# Fitting a minibinder to a Lokivirus head-tail joining protein

This site poses a problem of mixed chemistry. Leucine, isoleucine, valine and aromatic side chains offer surface to bury, but arginine and lysine lie among them, and covering a charge without giving it a partner is costly. The target is a putative head-tail joining protein from Lokivirus, possibly a single domain of it, and the binder is an 86-residue helical protein. All structures and binding effects here are computed predictions; none is measured.

Target sequence: MGQFDRLRNTATRLITKYGEKVRYINVQDGEEVDGKEWERTEPTKTEHIVPVVFLPNKSSIEQLFQMMQNGNVQTGNEVAYVPTLNFTPSLKDIIIRSDGVERRIKAISPIRPNGDAVVVYKMDIQE

Starting binder: SYWPAALIFLGLELDLLYDAGYTRKELREVVREFFREAVPFFTLKESKIFVKEIVEHLKRLFPDDPDEDEEDDALEQELFEEAESQ

## Ala5Val and Glu53Asp

Which direction does predicted binding move with Ala5Val and Glu53Asp? Nowhere much, so the starting design stays. In the binder's first helix, Val5 trades alanine's contact with target Phe65 for Leu55 and Tyr81. In the third helix, Asp53 keeps glutamate's links to target Lys17 and Tyr18 and adds a salt bridge to Arg13, with no evident net benefit.

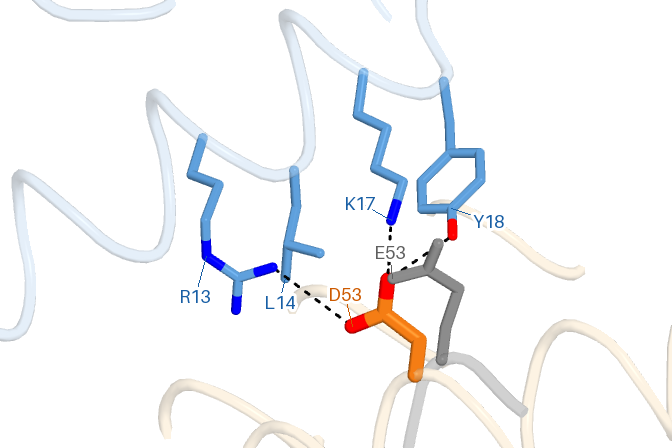
Glu53Asp beside target Arg13, Leu14, Lys17 and Tyr18, with the old side chain gray, the new one orange and target residues blue. Throughout, dashed lines are the polar contacts of just the one model drawn; a bond that most other predictions lack is treated as absent in the text.

## Ala5Val and Ile49His

Should Ala5Val with Ile49His be avoided? Yes, predicted binding drops, and the pair is discarded. The complex cannot be modelled reliably. The binder's Ile49, in the third helix, rests against target Tyr18, and the more polar histidine may suit that ring less well, though neither edit is tested alone.

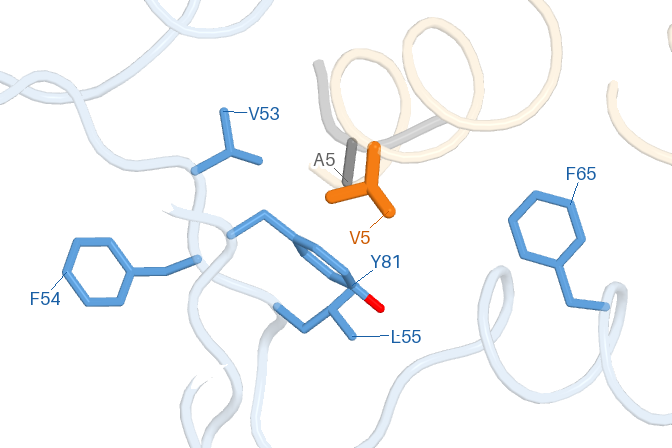
Ala5Val near target Val53, Leu55, Phe65 and Tyr81.

## Leu61Met

Does Leu61Met bring stronger predicted binding than the best design so far? No, it weakens, and leucine stays. Leu61, in the binder's third helix, lies against target Arg6. Methionine is similarly nonpolar but unbranched and more flexible; without a dependable model of the variant, the cause remains unclear.

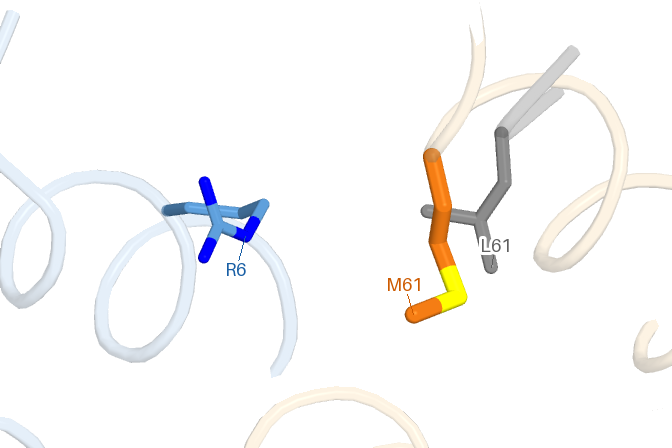
Leu61Met near target Arg6.

## Glu13Lys

Which way does Glu13Lys move predicted binding? Upward, making this the best design so far. Glu13, in the binder's first helix, only grazes target Met67, and lysine finds no lasting partner. Elsewhere, binder Glu53 gains a salt bridge to target Arg13. The charge reversal may therefore act indirectly, perhaps by adjusting how the helices sit.

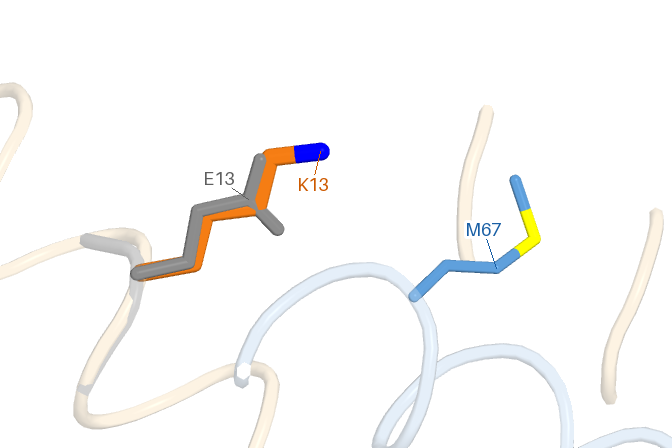
Glu13Lys near target Met67.

## Leu10Phe

Should Leu10Phe be avoided? Not necessarily; it is predicted to be neutral, though it is not adopted here. Neither side chain at this first-helix position holds a contact with the target. Nearby, binder Phe9 picks up target Tyr81 while binder Ile8 loses target Leu14, changes that may offset each other.

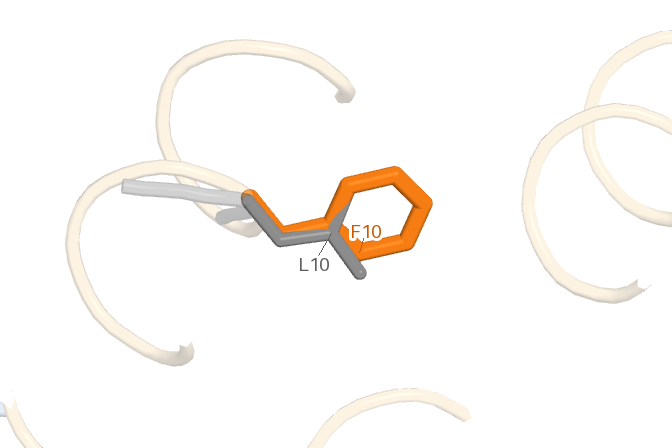
Leu10Phe, with no target residue close enough to draw.

## Pro4Lys and Ala5Val

Do Pro4Lys and Ala5Val outdo the best design so far? Yes, stronger binding is predicted, and both carry forward. Lys4 retains proline's contact with target Val53, leans on target Tyr18 and hydrogen-bonds to that tyrosine's backbone, which proline cannot do. Val5 adds target Tyr81 to the Leu55 and Phe65 contacts that alanine makes in this design.

Binder Ser1 also gains a backbone-to-backbone hydrogen bond with target Phe54, and binder Phe9 reaches target Tyr81 and Ile111. The start of the first helix appears better seated, though the credit belongs to the pair.

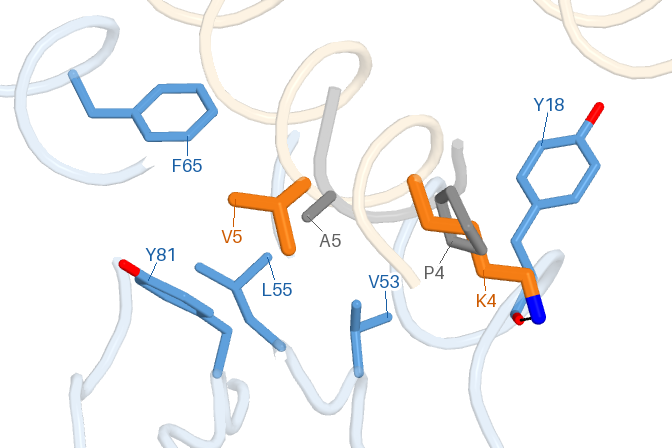
Pro4Lys and Ala5Val among target Tyr18, Val53, Leu55, Phe65 and Tyr81.

## Val5Thr and His57Met

Where does predicted binding go with Val5Thr and His57Met? Sharply downward, with no trustworthy pose, so neither is kept. Threonine puts a hydroxyl where valine meets target Leu55, Phe65 and Tyr81. In the third helix, histidine touches target Thr10 and hydrogen-bonds to Arg13, a bond methionine is poorly equipped to replace. Either mismatch could be responsible.

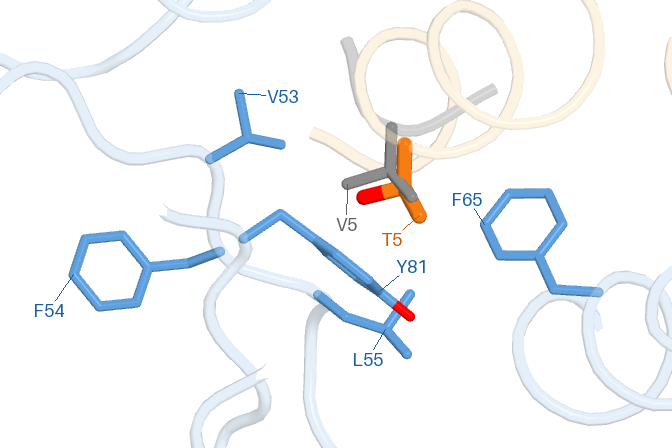
Val5Thr near target Val53, Leu55, Phe65 and Tyr81.

## Asp15Asn and Leu61Phe

Should Asp15Asn with Leu61Phe be avoided? Yes, modelled binding falls, and both are dropped. Asn15, in the first helix, preserves aspartate's hydrogen bond to target Thr10 and its contact with Leu7, and bonds to the backbone of Arg6. However, it removes a negative charge beside that arginine, which may matter. Phe61 loses leucine's faint touch on target Arg6, and binder Tyr18 also loses hold of that residue.

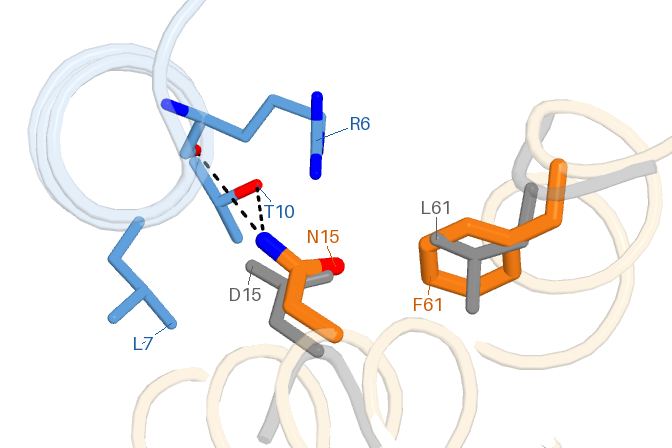
Asp15Asn and Leu61Phe near target Arg6, Leu7 and Thr10.

## Leu10Phe and Ala38Ser

Do Leu10Phe and Ala38Ser bind more strongly than the best design so far? Yes, by prediction, and both are adopted. Neither position 10 nor position 38, in the second helix, engages the target steadily before or after. Some packing is even lost, including binder Lys4 against target Val53, so the contacts do not explain the gain. The earlier neutral result for Leu10Phe hints at a role for serine, but it comes from a different parent design.

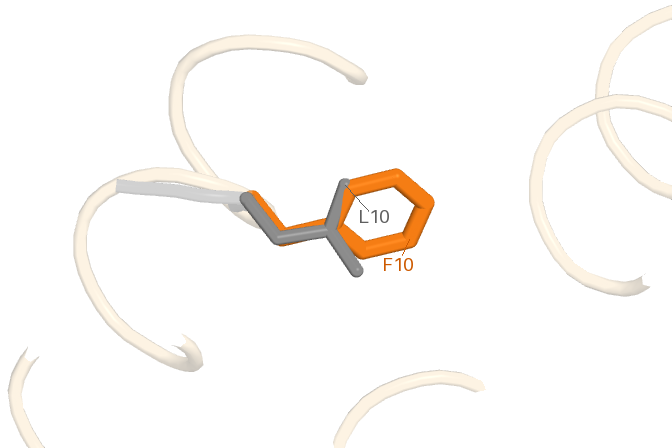
Leu10Phe, with no target residue near enough to show.

## Ile8Leu and Glu53Leu

Which direction do Ile8Leu and Glu53Leu take predicted binding? Steeply downward, and the pair is rejected. No convincing complex emerges. Binder Ile8 fits against target Ile15 and Val53, and leucine branches differently. Binder Glu53 forms salt bridges with target Arg13 and Lys17 and a hydrogen bond with Tyr18, none of which leucine can make. Stranding those polar groups is a plausible cause, though the edits are not separated.

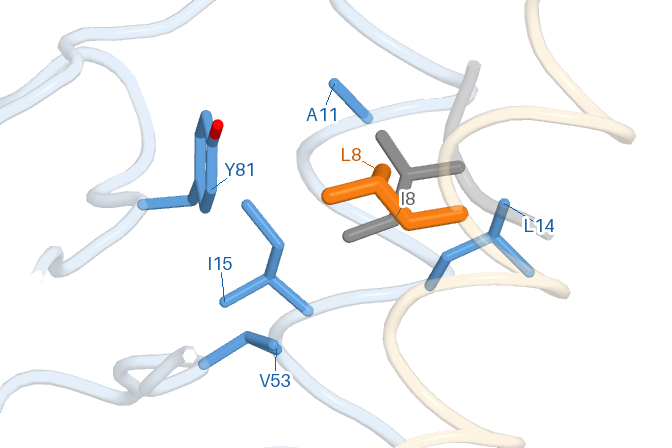
Ile8Leu among target Ala11, Leu14, Ile15, Val53 and Tyr81.

## Gly11Gln and Asp15Trp

Should Gly11Gln with Asp15Trp be avoided? Yes, predicted binding drops severely, and neither survives. The variant's placement is uncertain. In the parent's first helix, Gly11 just brushes target Thr10, while Asp15 hydrogen-bonds to it and lies against Arg6 and Leu7. Enlarging both probably crowds this close approach, and tryptophan also removes the negative charge.

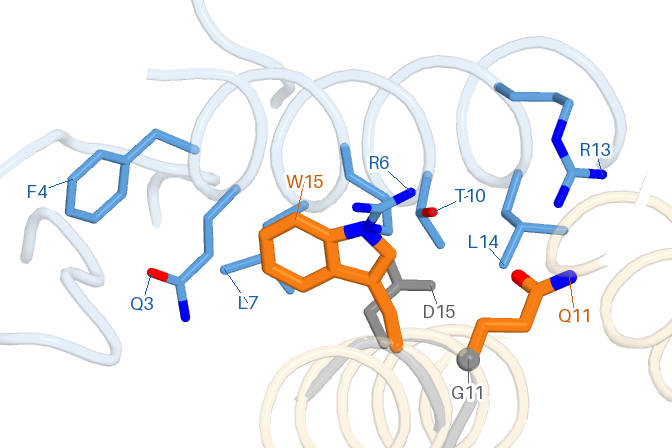
Gly11Gln and Asp15Trp laid onto the earlier design's pose, near target Arg6, Leu7, Thr10, Arg13 and Leu14.

## Leu12Met and Leu16Tyr

Do Leu12Met and Leu16Tyr improve on the best design so far? Yes, computed binding strengthens, and both carry forward. Met12 keeps target Leu7 and Val119 while exchanging Thr10 for Ala11. One helical turn along, Tyr16 keeps target Leu7 and exchanges Pro113 for Phe4. A flexible chain and an aromatic ring may together fit this nonpolar patch better than the leucines do.

Elsewhere, binder Lys4 regains target Val53 and binder Ile8 reaches target Ala11, although the binder's contacts with target Ile111 and Gln3 lapse.

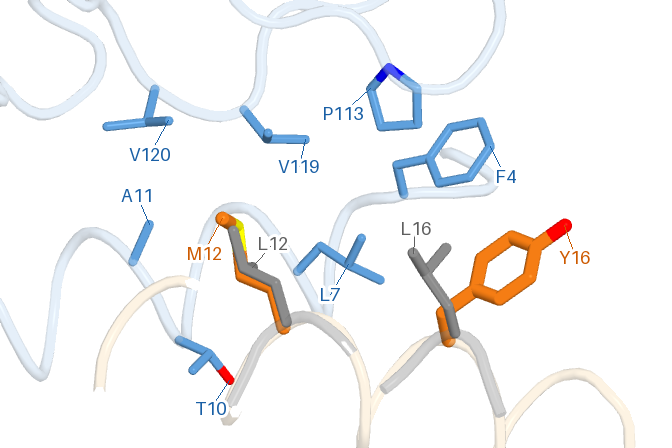
Leu12Met and Leu16Tyr near target Phe4, Leu7, Ala11, Pro113 and Val119.

## Ile49Phe

Which way does predicted binding move with Ile49Phe? It stays about level, and isoleucine remains. Phenylalanine gives up the contact with target Tyr18, and binder Lys4 slips off target Val53. Position 49's contact thus looks dispensable, so its loss alone is unlikely to explain the earlier drop in the histidine trial.

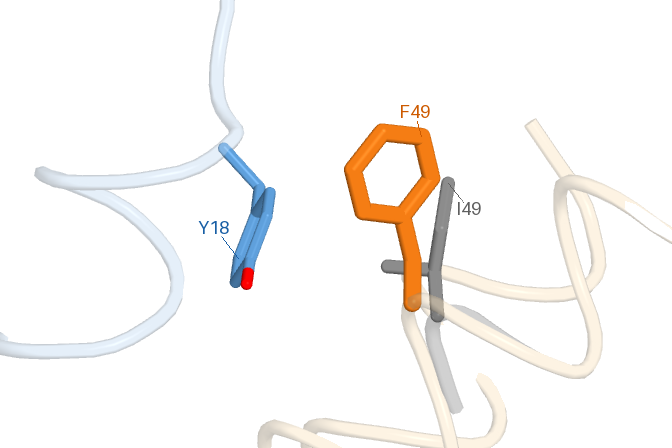
Ile49Phe near target Tyr18.

## Gly11Asp and Tyr18Glu

Should the binder edits Gly11Asp and Tyr18Glu be avoided? Together, yes: predicted binding declines, and they are set aside. Asp11 replaces glycine's slight touch on target Thr10 with a salt bridge to Arg13 and packing on Leu14. Glu18 replaces tyrosine's packing on target Arg6 with a salt bridge, and binder Asp15 bridges to that arginine too.

Meanwhile, binder Ile8, Met12 and Tyr16 lose target Val53, Val119 and Leu7, respectively. The new charge pairs may pull the helix out of a more valuable nonpolar fit.

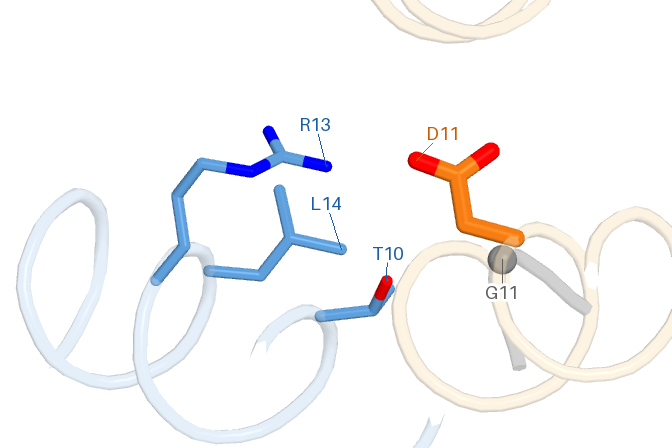
Gly11Asp near target Thr10, Arg13 and Leu14.

## Lys4Arg and Ile8Val

Do Lys4Arg and Ile8Val beat the best design so far? No; predicted binding roughly matches it, and nothing changes hands. Arginine reproduces lysine's packing and its hydrogen bond to the backbone of target Tyr18. The shorter Val8 holds target Ala11 and Ile15 but loses Val53. Binder Met12 and Tyr16 also shed some packing, perhaps offset by binder Phe9 regaining target Ile111.

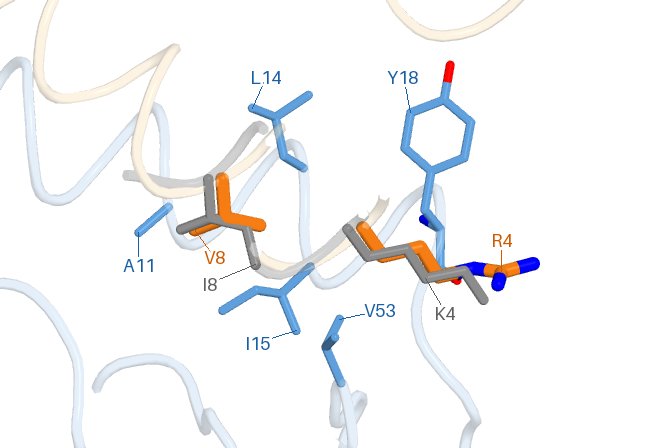
Lys4Arg and Ile8Val near target Ala11, Ile15, Tyr18 and Val53.

## Glu53Asp

Where does Glu53Asp alone take predicted binding? It stays flat, and glutamate is retained. Aspartate loses target Leu14 but preserves the salt bridges to Arg13 and Lys17 and the hydrogen bond to Tyr18. Set beside the leucine trial, this suggests that the carboxylate matters more than its reach.

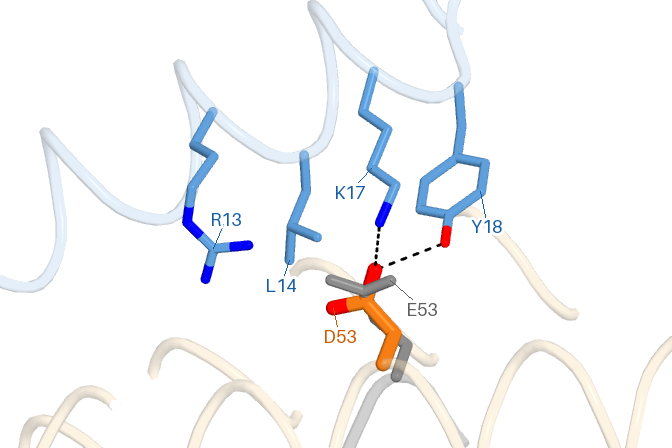
Glu53Asp beside target Arg13, Leu14, Lys17 and Tyr18.

## Tyr2Phe and Asp15Gly

Should Tyr2Phe with Asp15Gly be avoided? Yes, predicted binding plunges, and both are discarded. Phe2 settles on target Leu55, which tyrosine only skims. Gly15 forfeits the hydrogen bond to target Thr10 and scarcely reaches Arg6 or Leu7, while binder Met12 loses target Val119. Glycine also tends to loosen helices, making it the likelier, though unproven, cause.

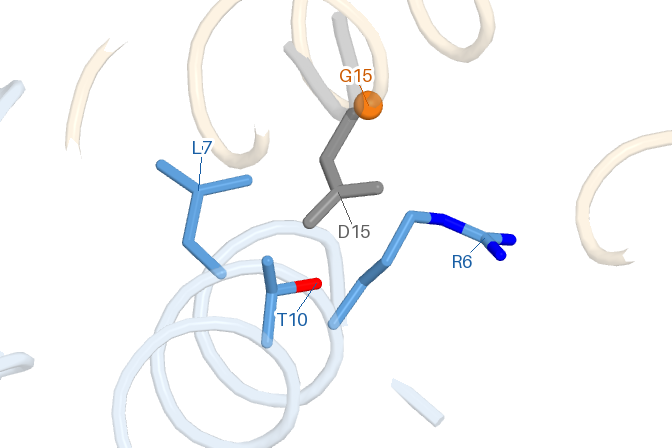
Asp15Gly near target Arg6, Leu7 and Thr10.

## Val5Met

Does Val5Met bind more strongly than the best design so far? No; the prediction is about equal, so valine stays. Methionine covers the same target residues, Leu55 and Tyr81, although binder Ser1 loses its backbone bond to target Phe54. This spot seems to accept nonpolar side chains of differing length.

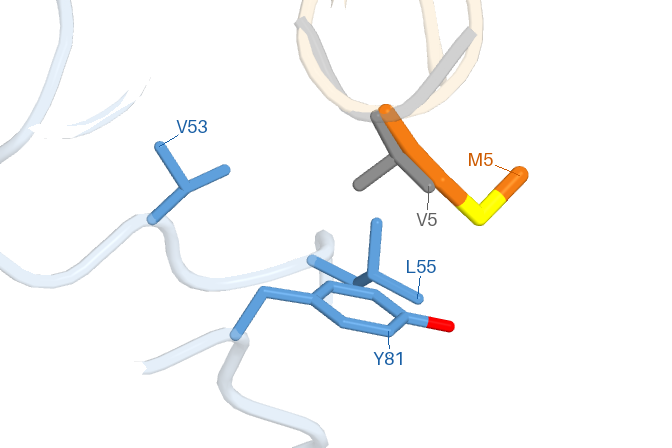
Val5Met near target Val53, Leu55 and Tyr81.

## Trp3Val and Asp15Gln

Which direction does predicted binding move with Trp3Val and Asp15Gln? Far downward, with no reliable pose, and neither is adopted. Valine offers much less surface than the tryptophan that lies on target Tyr18. Glutamine is longer than aspartate and lacks its charge beside target Arg6. Either change could undermine the first helix's fit.

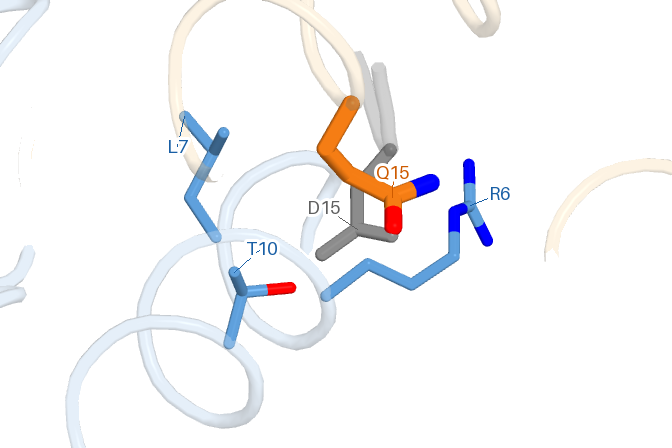
Asp15Gln near target Arg6, Leu7 and Thr10.

## What this target wants from a binder

The best design overall carries Pro4Lys, Ala5Val, Leu10Phe, Leu12Met, Glu13Lys, Leu16Tyr and Ala38Ser. It is predicted to bind far better than the start, with a confidently modelled interface.

Final binder: SYWKVALIFFGMKLDYLYDAGYTRKELREVVREFFRESVPFFTLKESKIFVKEIVEHLKRLFPDDPDEDEEDDALEQELFEEAESQ

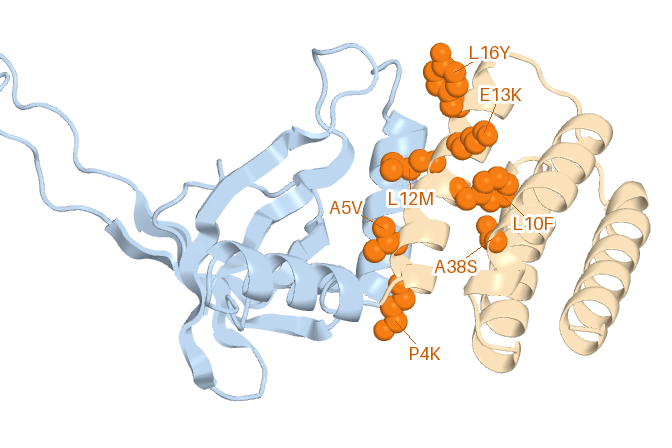
The final complex, with the target pale blue, the binder pale orange and side chains that differ from the start as orange spheres.

The predictions favor a first helix with continuous nonpolar packing. Binder Trp3 and Leu7 cover target Tyr18, and binder position 4 suits lysine or arginine, which can reach that tyrosine's backbone. Position 5 takes valine or methionine against target Leu55 and Tyr81, and position 8 isoleucine or valine against target Ala11 and Ile15. Binder Phe9 meets target Tyr81, while Met12 and Tyr16 share target Leu7.

The favored polar groups are precisely placed: binder Asp15 beside target Arg6 and Thr10, binder Asp19 paired with target Arg6, either acid at binder position 53 for target Arg13 and Lys17, and binder His57 bonding to target Arg13. Every replacement of Asp15 or Gly11 accompanies weaker predicted binding, although each comes with another edit.

With that same caveat, the predictions argue against enlarging position 11, removing the charge at 15 or 53, making position 5 polar, or adding salt bridges at the expense of packing. They also favor keeping Leu61, and show that edits with no steady target contact, such as Glu13Lys, can still help.